# Reading a minibinder's interface with N(4)-acetylcytidine amidohydrolase

Our target is N(4)-acetylcytidine amidohydrolase from Enterobacteriaceae.

Here is the target sequence: MQPNDITFFQRFQNDILAGRKTITIRDASESHFKAGDVLRVGRFEDDGYFCTIEVTGTSTVTLDTLNEKHAQQENMSLDELKRVIAEIYPNQTQFYVIDFKCL

And here is the starting minibinder: GRMSRREVRRLRRAIAPLFERRMRRRRGYEEKRARFLSLTDEEFERIYQVGLRYGATPVDAPFIMLLF

Modelled complex:
């Protein structure tokens, strides 16, 4: 059985399958993906596979360059997204955006 | 609701086996595991409260630090 390459909270599963969620924001520990990568996707809660995605692009952002597209993808206001990331990562300033499509 | 120090430690002990089971097989999580294990109780509670606010169950809430 192949392990999953990346996980999301279950609350994102339907958005991913529907094509409504096409980005994720990660820290440096998940900065190794490249456009063209084909990834098995699981739910974080049970590691259950639910889809395969293709990475379509990668980029970096800071708290200052986060924008409304990022916030909409996370179902938050931009101010709230910035606050949440700063609460979780108080000493980090650079984050990695992975763009993807569900296959 | 703010948790007492004793309540936070109890929660951390209850979650630790689950965290280890979920993390030991995942590529690229060694840095996240090290960070999670190094959290102070105050940092842990702050992250836990963020997770609850965004809809995680109590046992999953501390893992919000891993997934956006």
């Amino acid at each position: 059985m192949q392990p999953n390459d990346i996980t999301f909270f279950q609350r994102f599963q339907n958005d991913i399958l529907a094509g409504r969620k096409t980005i994720t924001i990660r820290d440096a520990s998940e900065s190794h993906f490249k456009a063209g990568d084909v990834l098995r996707v699981g739910r974080f809660e049970d590691d259950g596979y639910f889809c395969t995605i293709e990475v379509t692009g990668t980029s970096t952002v800071t708290l200052d360059t986060l924008n409304e597209k990022h916030a909409q993808q996370e179902n938050m206001s931009l101010d709230e997204l910035k606050r949440v990331i700063a609460e979780i990562y108080p000493n980090q300033t650079q984050f990695y955006v992975i763009d993807f499509k569900c296959l | 609701g703010r948790m007492s120090r004793r309540e936070v430690r109890r929660l951390r002990r209850a979650i630790a086996p689950l965290f280890e089971r979920r993390m030991r097989r995942r590529r690229g999580y060694e840095e996240k595991r090290a960070r999670f294990l190094s959290l102070t109780d105050e940092e842990f509670e702050r992250i836990y409260q963020v997770g609850l606010r965004y809809g995680a169950t109590p046992v999953d809430a501390p893992f919000i630090m891993l997934l956006f």

Every structure and every change in binding here is a computed prediction, unconfirmed by measurement.

## The chain ends and helix 2

Let's begin with F68Y, at the binder's C-terminus. In the F68Y mutant, the binder's predicted hold on the target is weaker. Phe68 rests against the target's Glu74, Met76, Leu81, Val84 and Ile88, while its backbone hydrogen-bonds to target Thr24. Tyrosine adds only a hydroxyl, yet the mutant cannot be placed on the target with confidence. Perhaps this largely greasy site has no room or partner for a polar tip. We keep the starting design as our incumbent, the best so far.

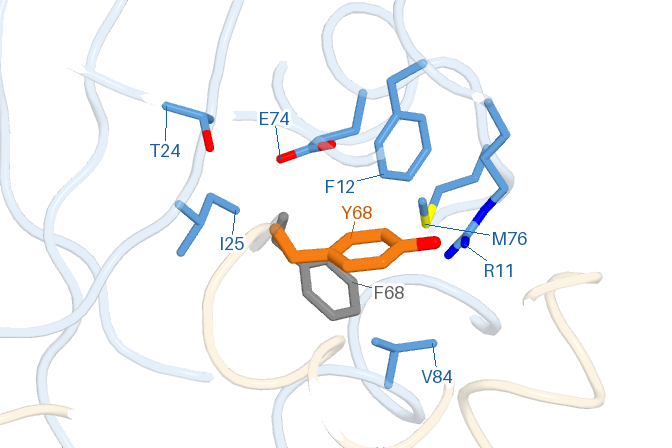
F68Y is shown with the old side chain in gray, the new one in orange, and target residues including Thr24, Glu74, Met76 and Val84 in blue. Each close-up shows one of several predicted models, with close polar atoms joined by dashes; the text goes by what most predictions agree on, which may be fewer bonds.

Now put a small, branched side chain in the same place. With F68V, predicted binding holds steady. Valine still touches the target's Val84 and Ile88 but no longer reaches Glu74, Met76 or Leu81. Its backbone adds a hydrogen bond to target Lys21, and binder Arg46 meets target Glu87, which may offset the loss. Phe68 stays.

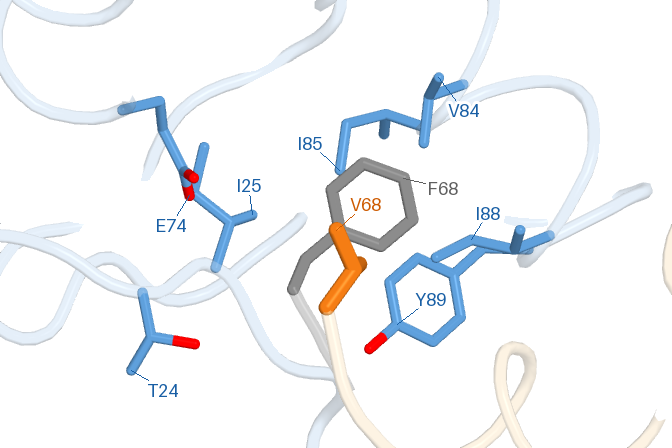
F68V is shown among target residues including Thr24, Val84, Ile85 and Ile88.

At the other end of the chain, M3L changes a loop residue. When M3L is introduced into the incumbent, modelled binding is left essentially unchanged. Neither methionine nor leucine makes lasting contact with the target, so there is presumably little to gain or lose. We keep Met3.

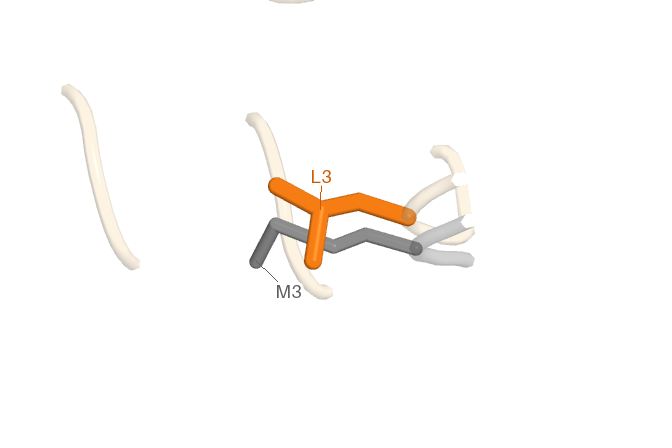
M3L is shown with no target residue near enough to draw.

Next, K32D reverses a charge on helix 2. Under K32D, predicted affinity goes down. Binder Lys32 forms a salt bridge with the target's Asp27, hydrogen-bonds to its Ser29 and lies against its Glu30. The mutant has no reliable bound structure, but we can infer the trouble: aspartate would bring a negative charge to a loop that is already acidic. Lys32 remains.

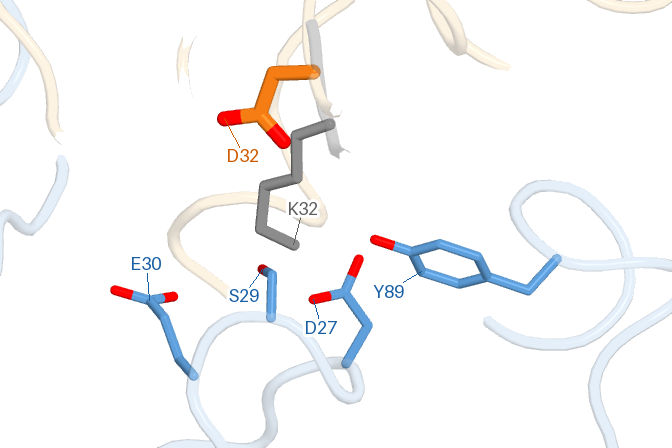
K32D is shown beside target Asp27, Ser29, Glu30 and Tyr89.

## Helix 3 and the surrounding contacts

On helix 3, E43Q turns an acid into its neutral amide. The binder bearing E43Q is predicted to stick better than the incumbent. Glu43 has no lasting target contact, whereas Gln43 settles against target Pro90. Elsewhere, binder Val50 gains contact with target Val84, and the backbone of binder Leu67 bonds to target Arg26, although some contacts go, including the salt bridge from binder Arg26 to target Asp47. An amide gives up its water more easily than a carboxylate, which may help it lie against proline. We carry E43Q forward.

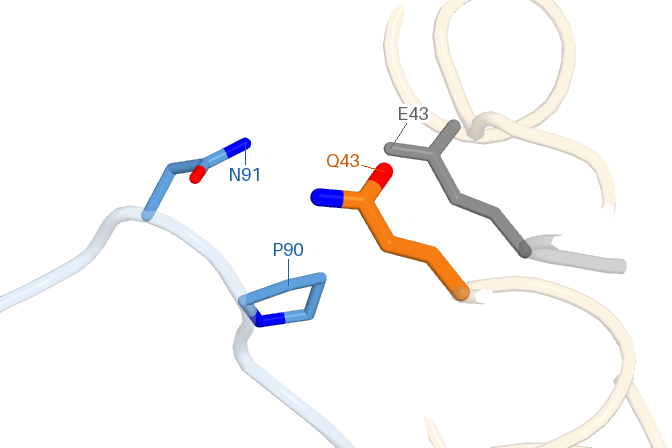
E43Q is shown next to target Pro90 and Asn91.

What about valine at that position? If Q43V is made, binding is expected to be poorer. Valine touches target Glu87 instead of Pro90, and the backbone bond from binder Leu67 to target Arg26 disappears. So removing the charge seems insufficient. Glutamine's reach may matter too, as may valine's poorer fit in a helix. We stay with Gln43.

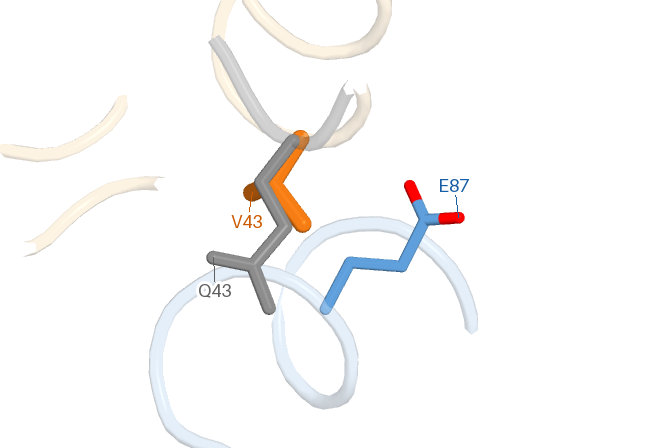
Q43V is shown near target Glu87, with the old binder laid onto the new pose.

Farther along helix 3, Y54M exchanges a ring for a flexible chain. In the Y54M mutant, the computed hold on the target is about the same. Tyr54 lies against the target's Met76 and Val84, hydrogen-bonds to its Glu80, and makes a backbone bond to its Arg11. Methionine only grazes Arg11 and Met76. The contacts don't explain why that costs so little. Tyr54 is retained.

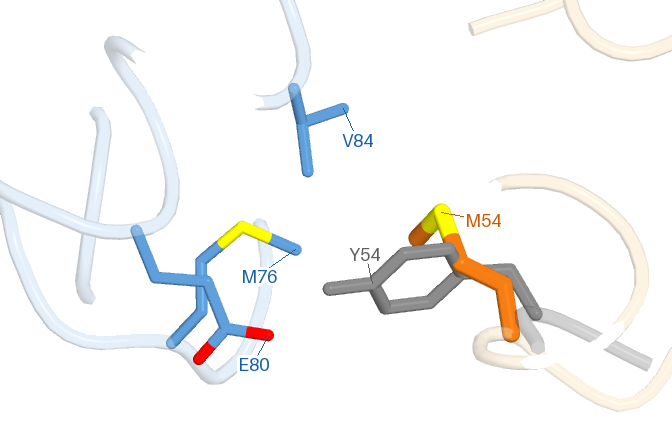
Y54M is shown with target Met76, Glu80 and Val84.

Step across to helix 4 and shrink a ring there. With F63V, predicted binding weakens. Binder Phe63 sits against the target's Phe9 and Phe44, and the valine mutant yields no trustworthy pose. A reasonable reading is that valine is too short to span this aromatic patch. Notice that the same swap is tolerated at binder position 68: the setting matters. We keep Phe63.

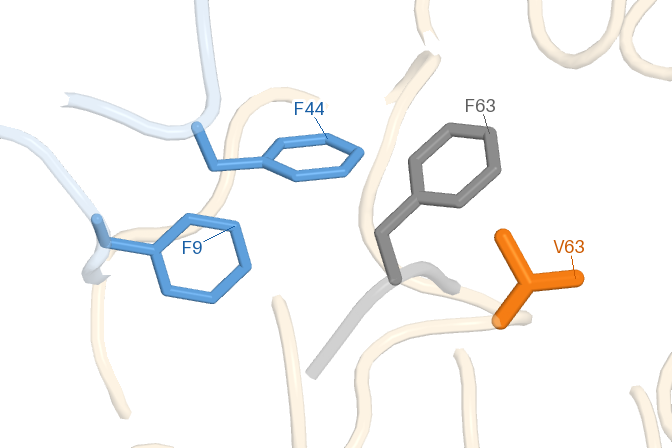
F63V is shown by target Phe9 and Phe44, with the mutant laid onto the earlier design's pose.

Back on helix 3, Y54A trims the side chain to a methyl group. When Y54A is introduced into the incumbent, modelled binding is greatly weakened. Where tyrosine covers the target's Met76 and Val84 and reaches its Glu80, alanine leaves us no dependable complex to inspect. Since methionine is tolerated, the likely requirement is nonpolar bulk, with or without a ring. The edit is dropped.

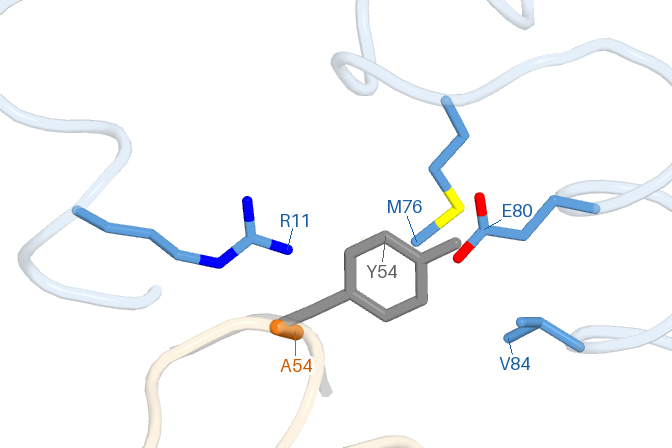
Y54A is shown with target Arg11, Met76, Glu80 and Val84.

Now take R27N, in the loop after helix 1. Under R27N, computed affinity holds steady. Binder Arg27 only brushes the target's Pro3, Asn4 and Asp5, and asparagine likewise skims Asn4 and Asp5. Such glancing contacts probably contribute little either way, and the incumbent stands.

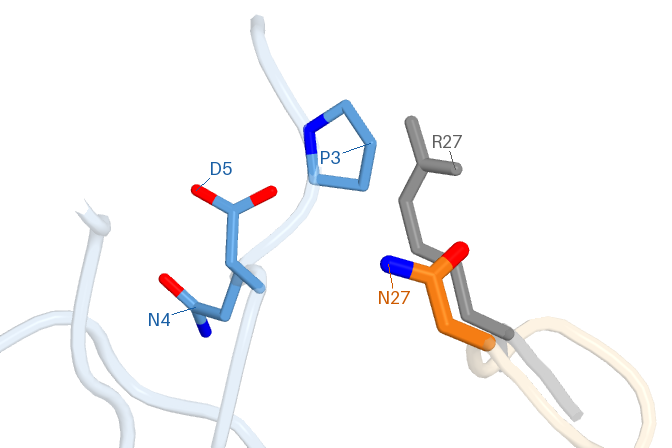
R27N is shown near target Pro3, Asn4 and Asp5.

## Helix 4 and the tail

At the end of helix 4, L66F offers a larger hydrophobic side chain. The binder bearing L66F is predicted to stick to the target better than the incumbent. Both leucine and phenylalanine make a backbone hydrogen bond to target Arg26, so the local contacts don't explain the gain. The changes lie elsewhere: binder Arg27 now engages target His32, and the binder's own Arg26 bonds to target Thr7 while giving up contacts with Phe44 and Asp47. Binder Leu67 also loses its backbone bond to the target. The ring may be adjusting how the whole binder sits. L66F joins E43Q in the incumbent.

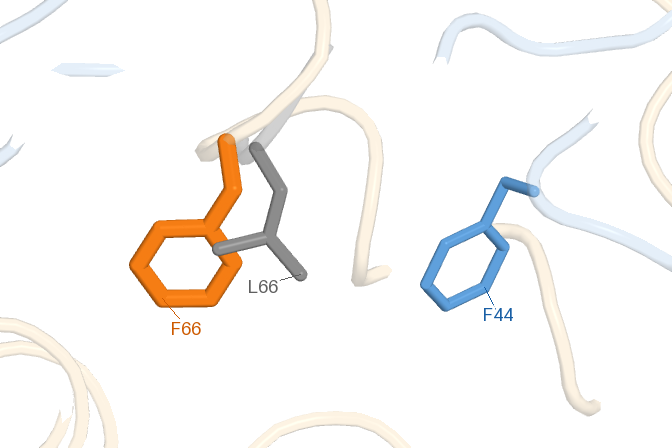
L66F is shown alongside target Phe44.

Earlier in that helix, D60F replaces an acid with a ring. If D60F is made, binding is expected to be comparable. Binder Asp60 sits near the like charge of target Glu45, whereas phenylalanine rests on the target's Phe44 and Glu45. On paper that looks attractive, but binder Arg26 loses its bond to target Thr7, and the effects may cancel. Asp60 stays.

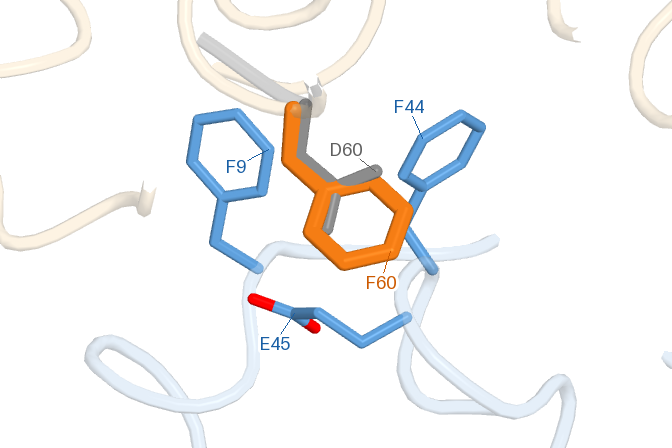
D60F is shown with target Phe9, Phe44 and Glu45.

Just beyond the helix, in the tail, we come to L67F. In the L67F mutant, the predicted hold on the target is far stronger. Leucine already touches the target's Thr7, Phe9 and Phe44. Phenylalanine keeps those, reaches target Phe8, and forms a backbone-to-backbone hydrogen bond with Phe9. Farther away, binder Arg26 regains its salt bridge to target Asp47 and binder Gln43 bonds to target Asn91, while helix 2 trades some contacts. The broad ring plausibly fills this aromatic patch better and seats the main chain where it can pair with the target's. We carry L67F forward.

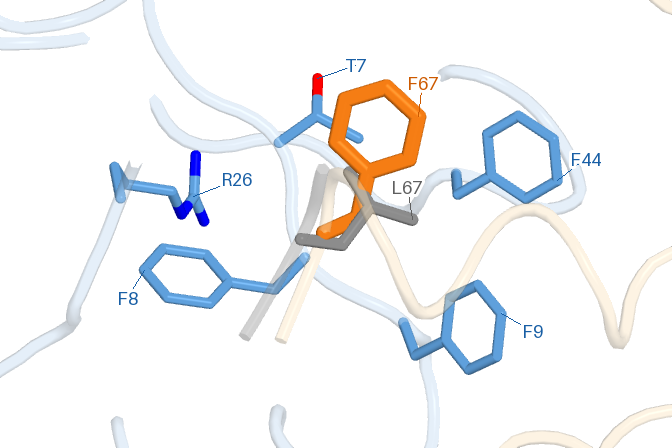
L67F is shown among target Thr7, Phe8, Phe9, Arg26 and Phe44.

Next door, suppose we put an acid at position 66. With F66D, predicted binding weakens sharply. In this incumbent, Phe66 makes only light contact with the target's Arg26 and Glu30. Aspartate makes a backbone bond to that arginine, but it also brings negative charge close to Glu30. Binder Arg26 loses its bond to target Thr7 and its salt bridge to Asp47, though other contacts form. Repulsion and lost hydrophobic bulk could both contribute, so a lightly touching position isn't necessarily a free one. We keep Phe66.

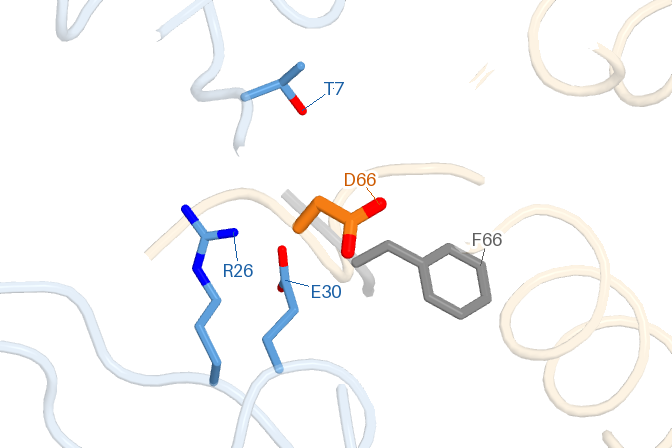
F66D is shown with target Thr7, Arg26 and Glu30.

## Rings and arginines around the interface

Return to helix 3, where Y54F removes just the hydroxyl. When Y54F is introduced into the incumbent, computed binding is essentially unchanged. The hydrogen bond to target Glu80 goes, but the ring still lies against the target's Arg11, Phe12, Met76 and Val84, and the backbone bonds to Arg11. Taken with methionine and alanine, this suggests that bulk matters more than the hydroxyl. Tyr54 remains.

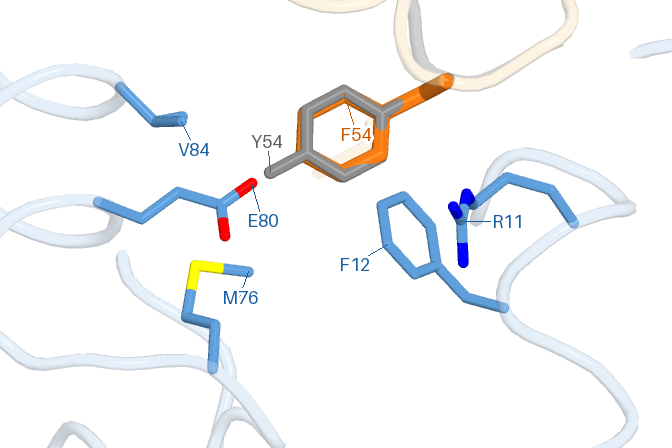
Y54F is shown among target Arg11, Phe12, Met76, Glu80 and Val84.

On helix 1, R22K swaps one positive side chain for another. Under R22K, predicted affinity stays level. Arginine leans on target Phe44 and hydrogen-bonds to its backbone, while lysine keeps only the packing. That hydrogen bond appears dispensable, but with nothing gained we keep Arg22.

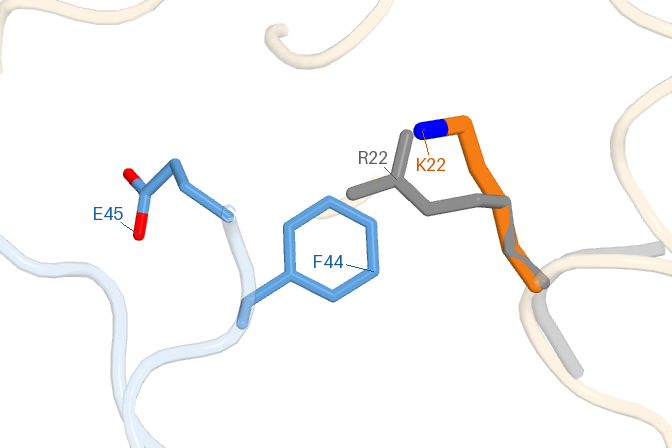
R22K is shown beside target Phe44 and Glu45.

In the loop that follows, R27P introduces a rigid residue. The binder bearing R27P is predicted to stick about as well as the incumbent. By now binder Arg27 both touches and hydrogen-bonds to target His32, whereas proline makes no persistent contact. So the His32 contact seems to count for little, and we should hesitate to credit it for the gain from L66F. The incumbent is unchanged.

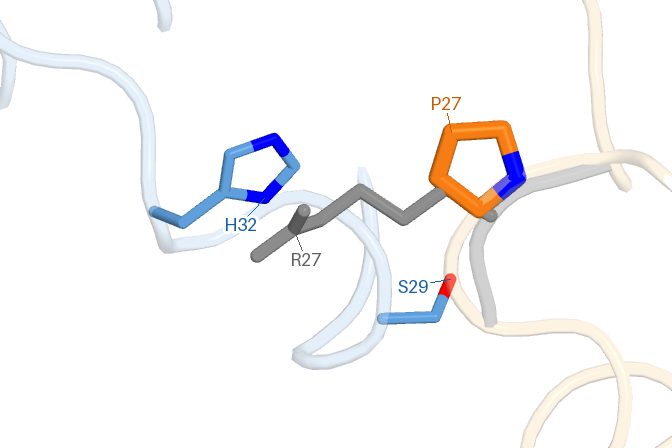
R27P is shown near target Ser29 and His32.

Now remove the C-terminal side chain altogether. If F68G is made, binding is expected to be far poorer. Phe68 here nestles among the target's Phe12, Glu74, Met76, Leu81, Val84, Ile85 and Ile88, with backbone bonds to its Thr24 and Arg26. Glycine offers only a backbone bond to target Lys21, and binder Gln43 and Tyr54 lose contacts as well. Valine, tolerated in the starting design, still covers part of this site. Glycine probably leaves it empty and loosens the tail. Phe68 stays.

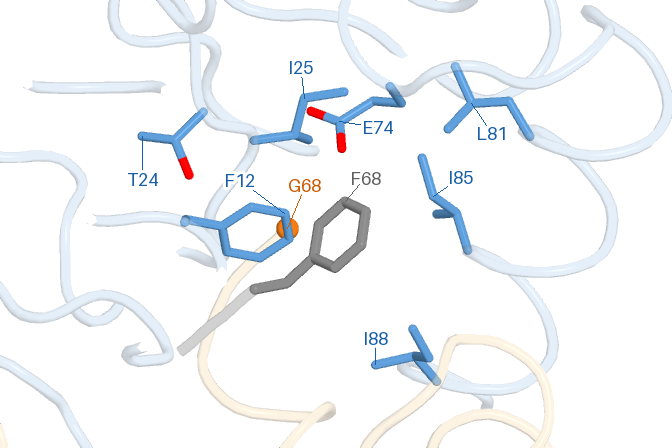
F68G is shown among target residues including Phe12, Thr24, Leu81, Ile85 and Ile88.

Back in the loop after helix 1, consider an aromatic residue, R27Y. In the R27Y mutant, the modelled hold on the target is about the same. Tyrosine touches target His32 as arginine does, but without the hydrogen bond. That fits the tolerance we see for asparagine and proline, and we keep Arg27.

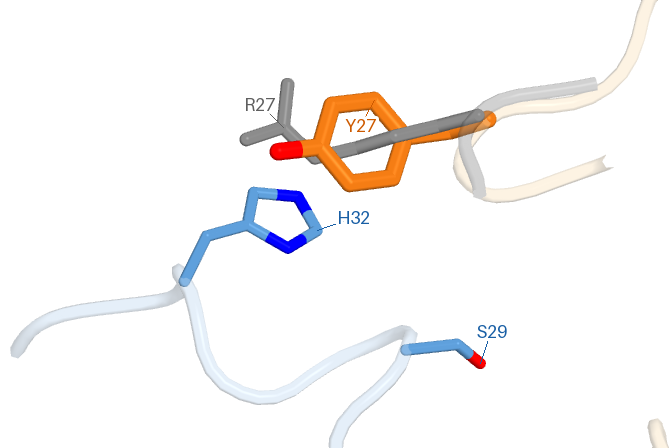
R27Y is shown with target Ser29 and His32.

## What this target wants

The best design overall carries E43Q, L66F and L67F. It is predicted to bind far better than the start, with a confidently modelled interface.

Here is its sequence: GRMSRREVRRLRRAIAPLFERRMRRRRGYEEKRARFLSLTDEQFERIYQVGLRYGATPVDAPFIMFFF

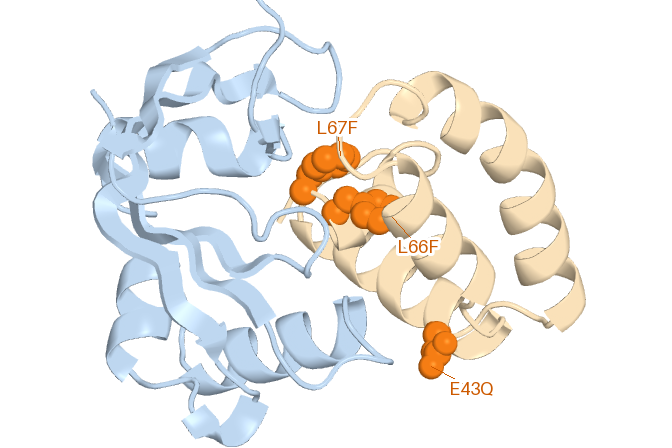
The whole final complex is shown with the target in pale blue, the binder in pale orange, and side chains that differ from the start as orange spheres.

So what should you take away? The predictions favor a binder that covers the target's hydrophobic surfaces with large side chains. Around the target's Phe9 and Phe44, they favor phenylalanine at binder positions 63 and 67, with the backbone of 67 paired to Phe9. They favor phenylalanine at 66 too, although its role appears indirect.

Around the target's Met76, Val84 and Ile88, they favor nonpolar bulk at binder positions 54 and 68. Tyrosine, phenylalanine or methionine serves at 54. Phenylalanine serves at 68, as does valine in the starting design.

Among the polar contacts, they favor glutamine at binder position 43, against target Pro90 and Asn91, and lysine over aspartate at 32, facing the target's acidic loop. Binder positions 3, 22, 27 and 60 accept the substitutions tried without a predicted gain.

As for what to avoid, the predictions argue against aspartate at binder positions 32 and 66, near the target's Asp27 and Glu30. They also disfavor valine at 43 or 63 and an added hydroxyl at 68, and they strongly disfavor cutting 54 down to alanine or 68 down to glycine.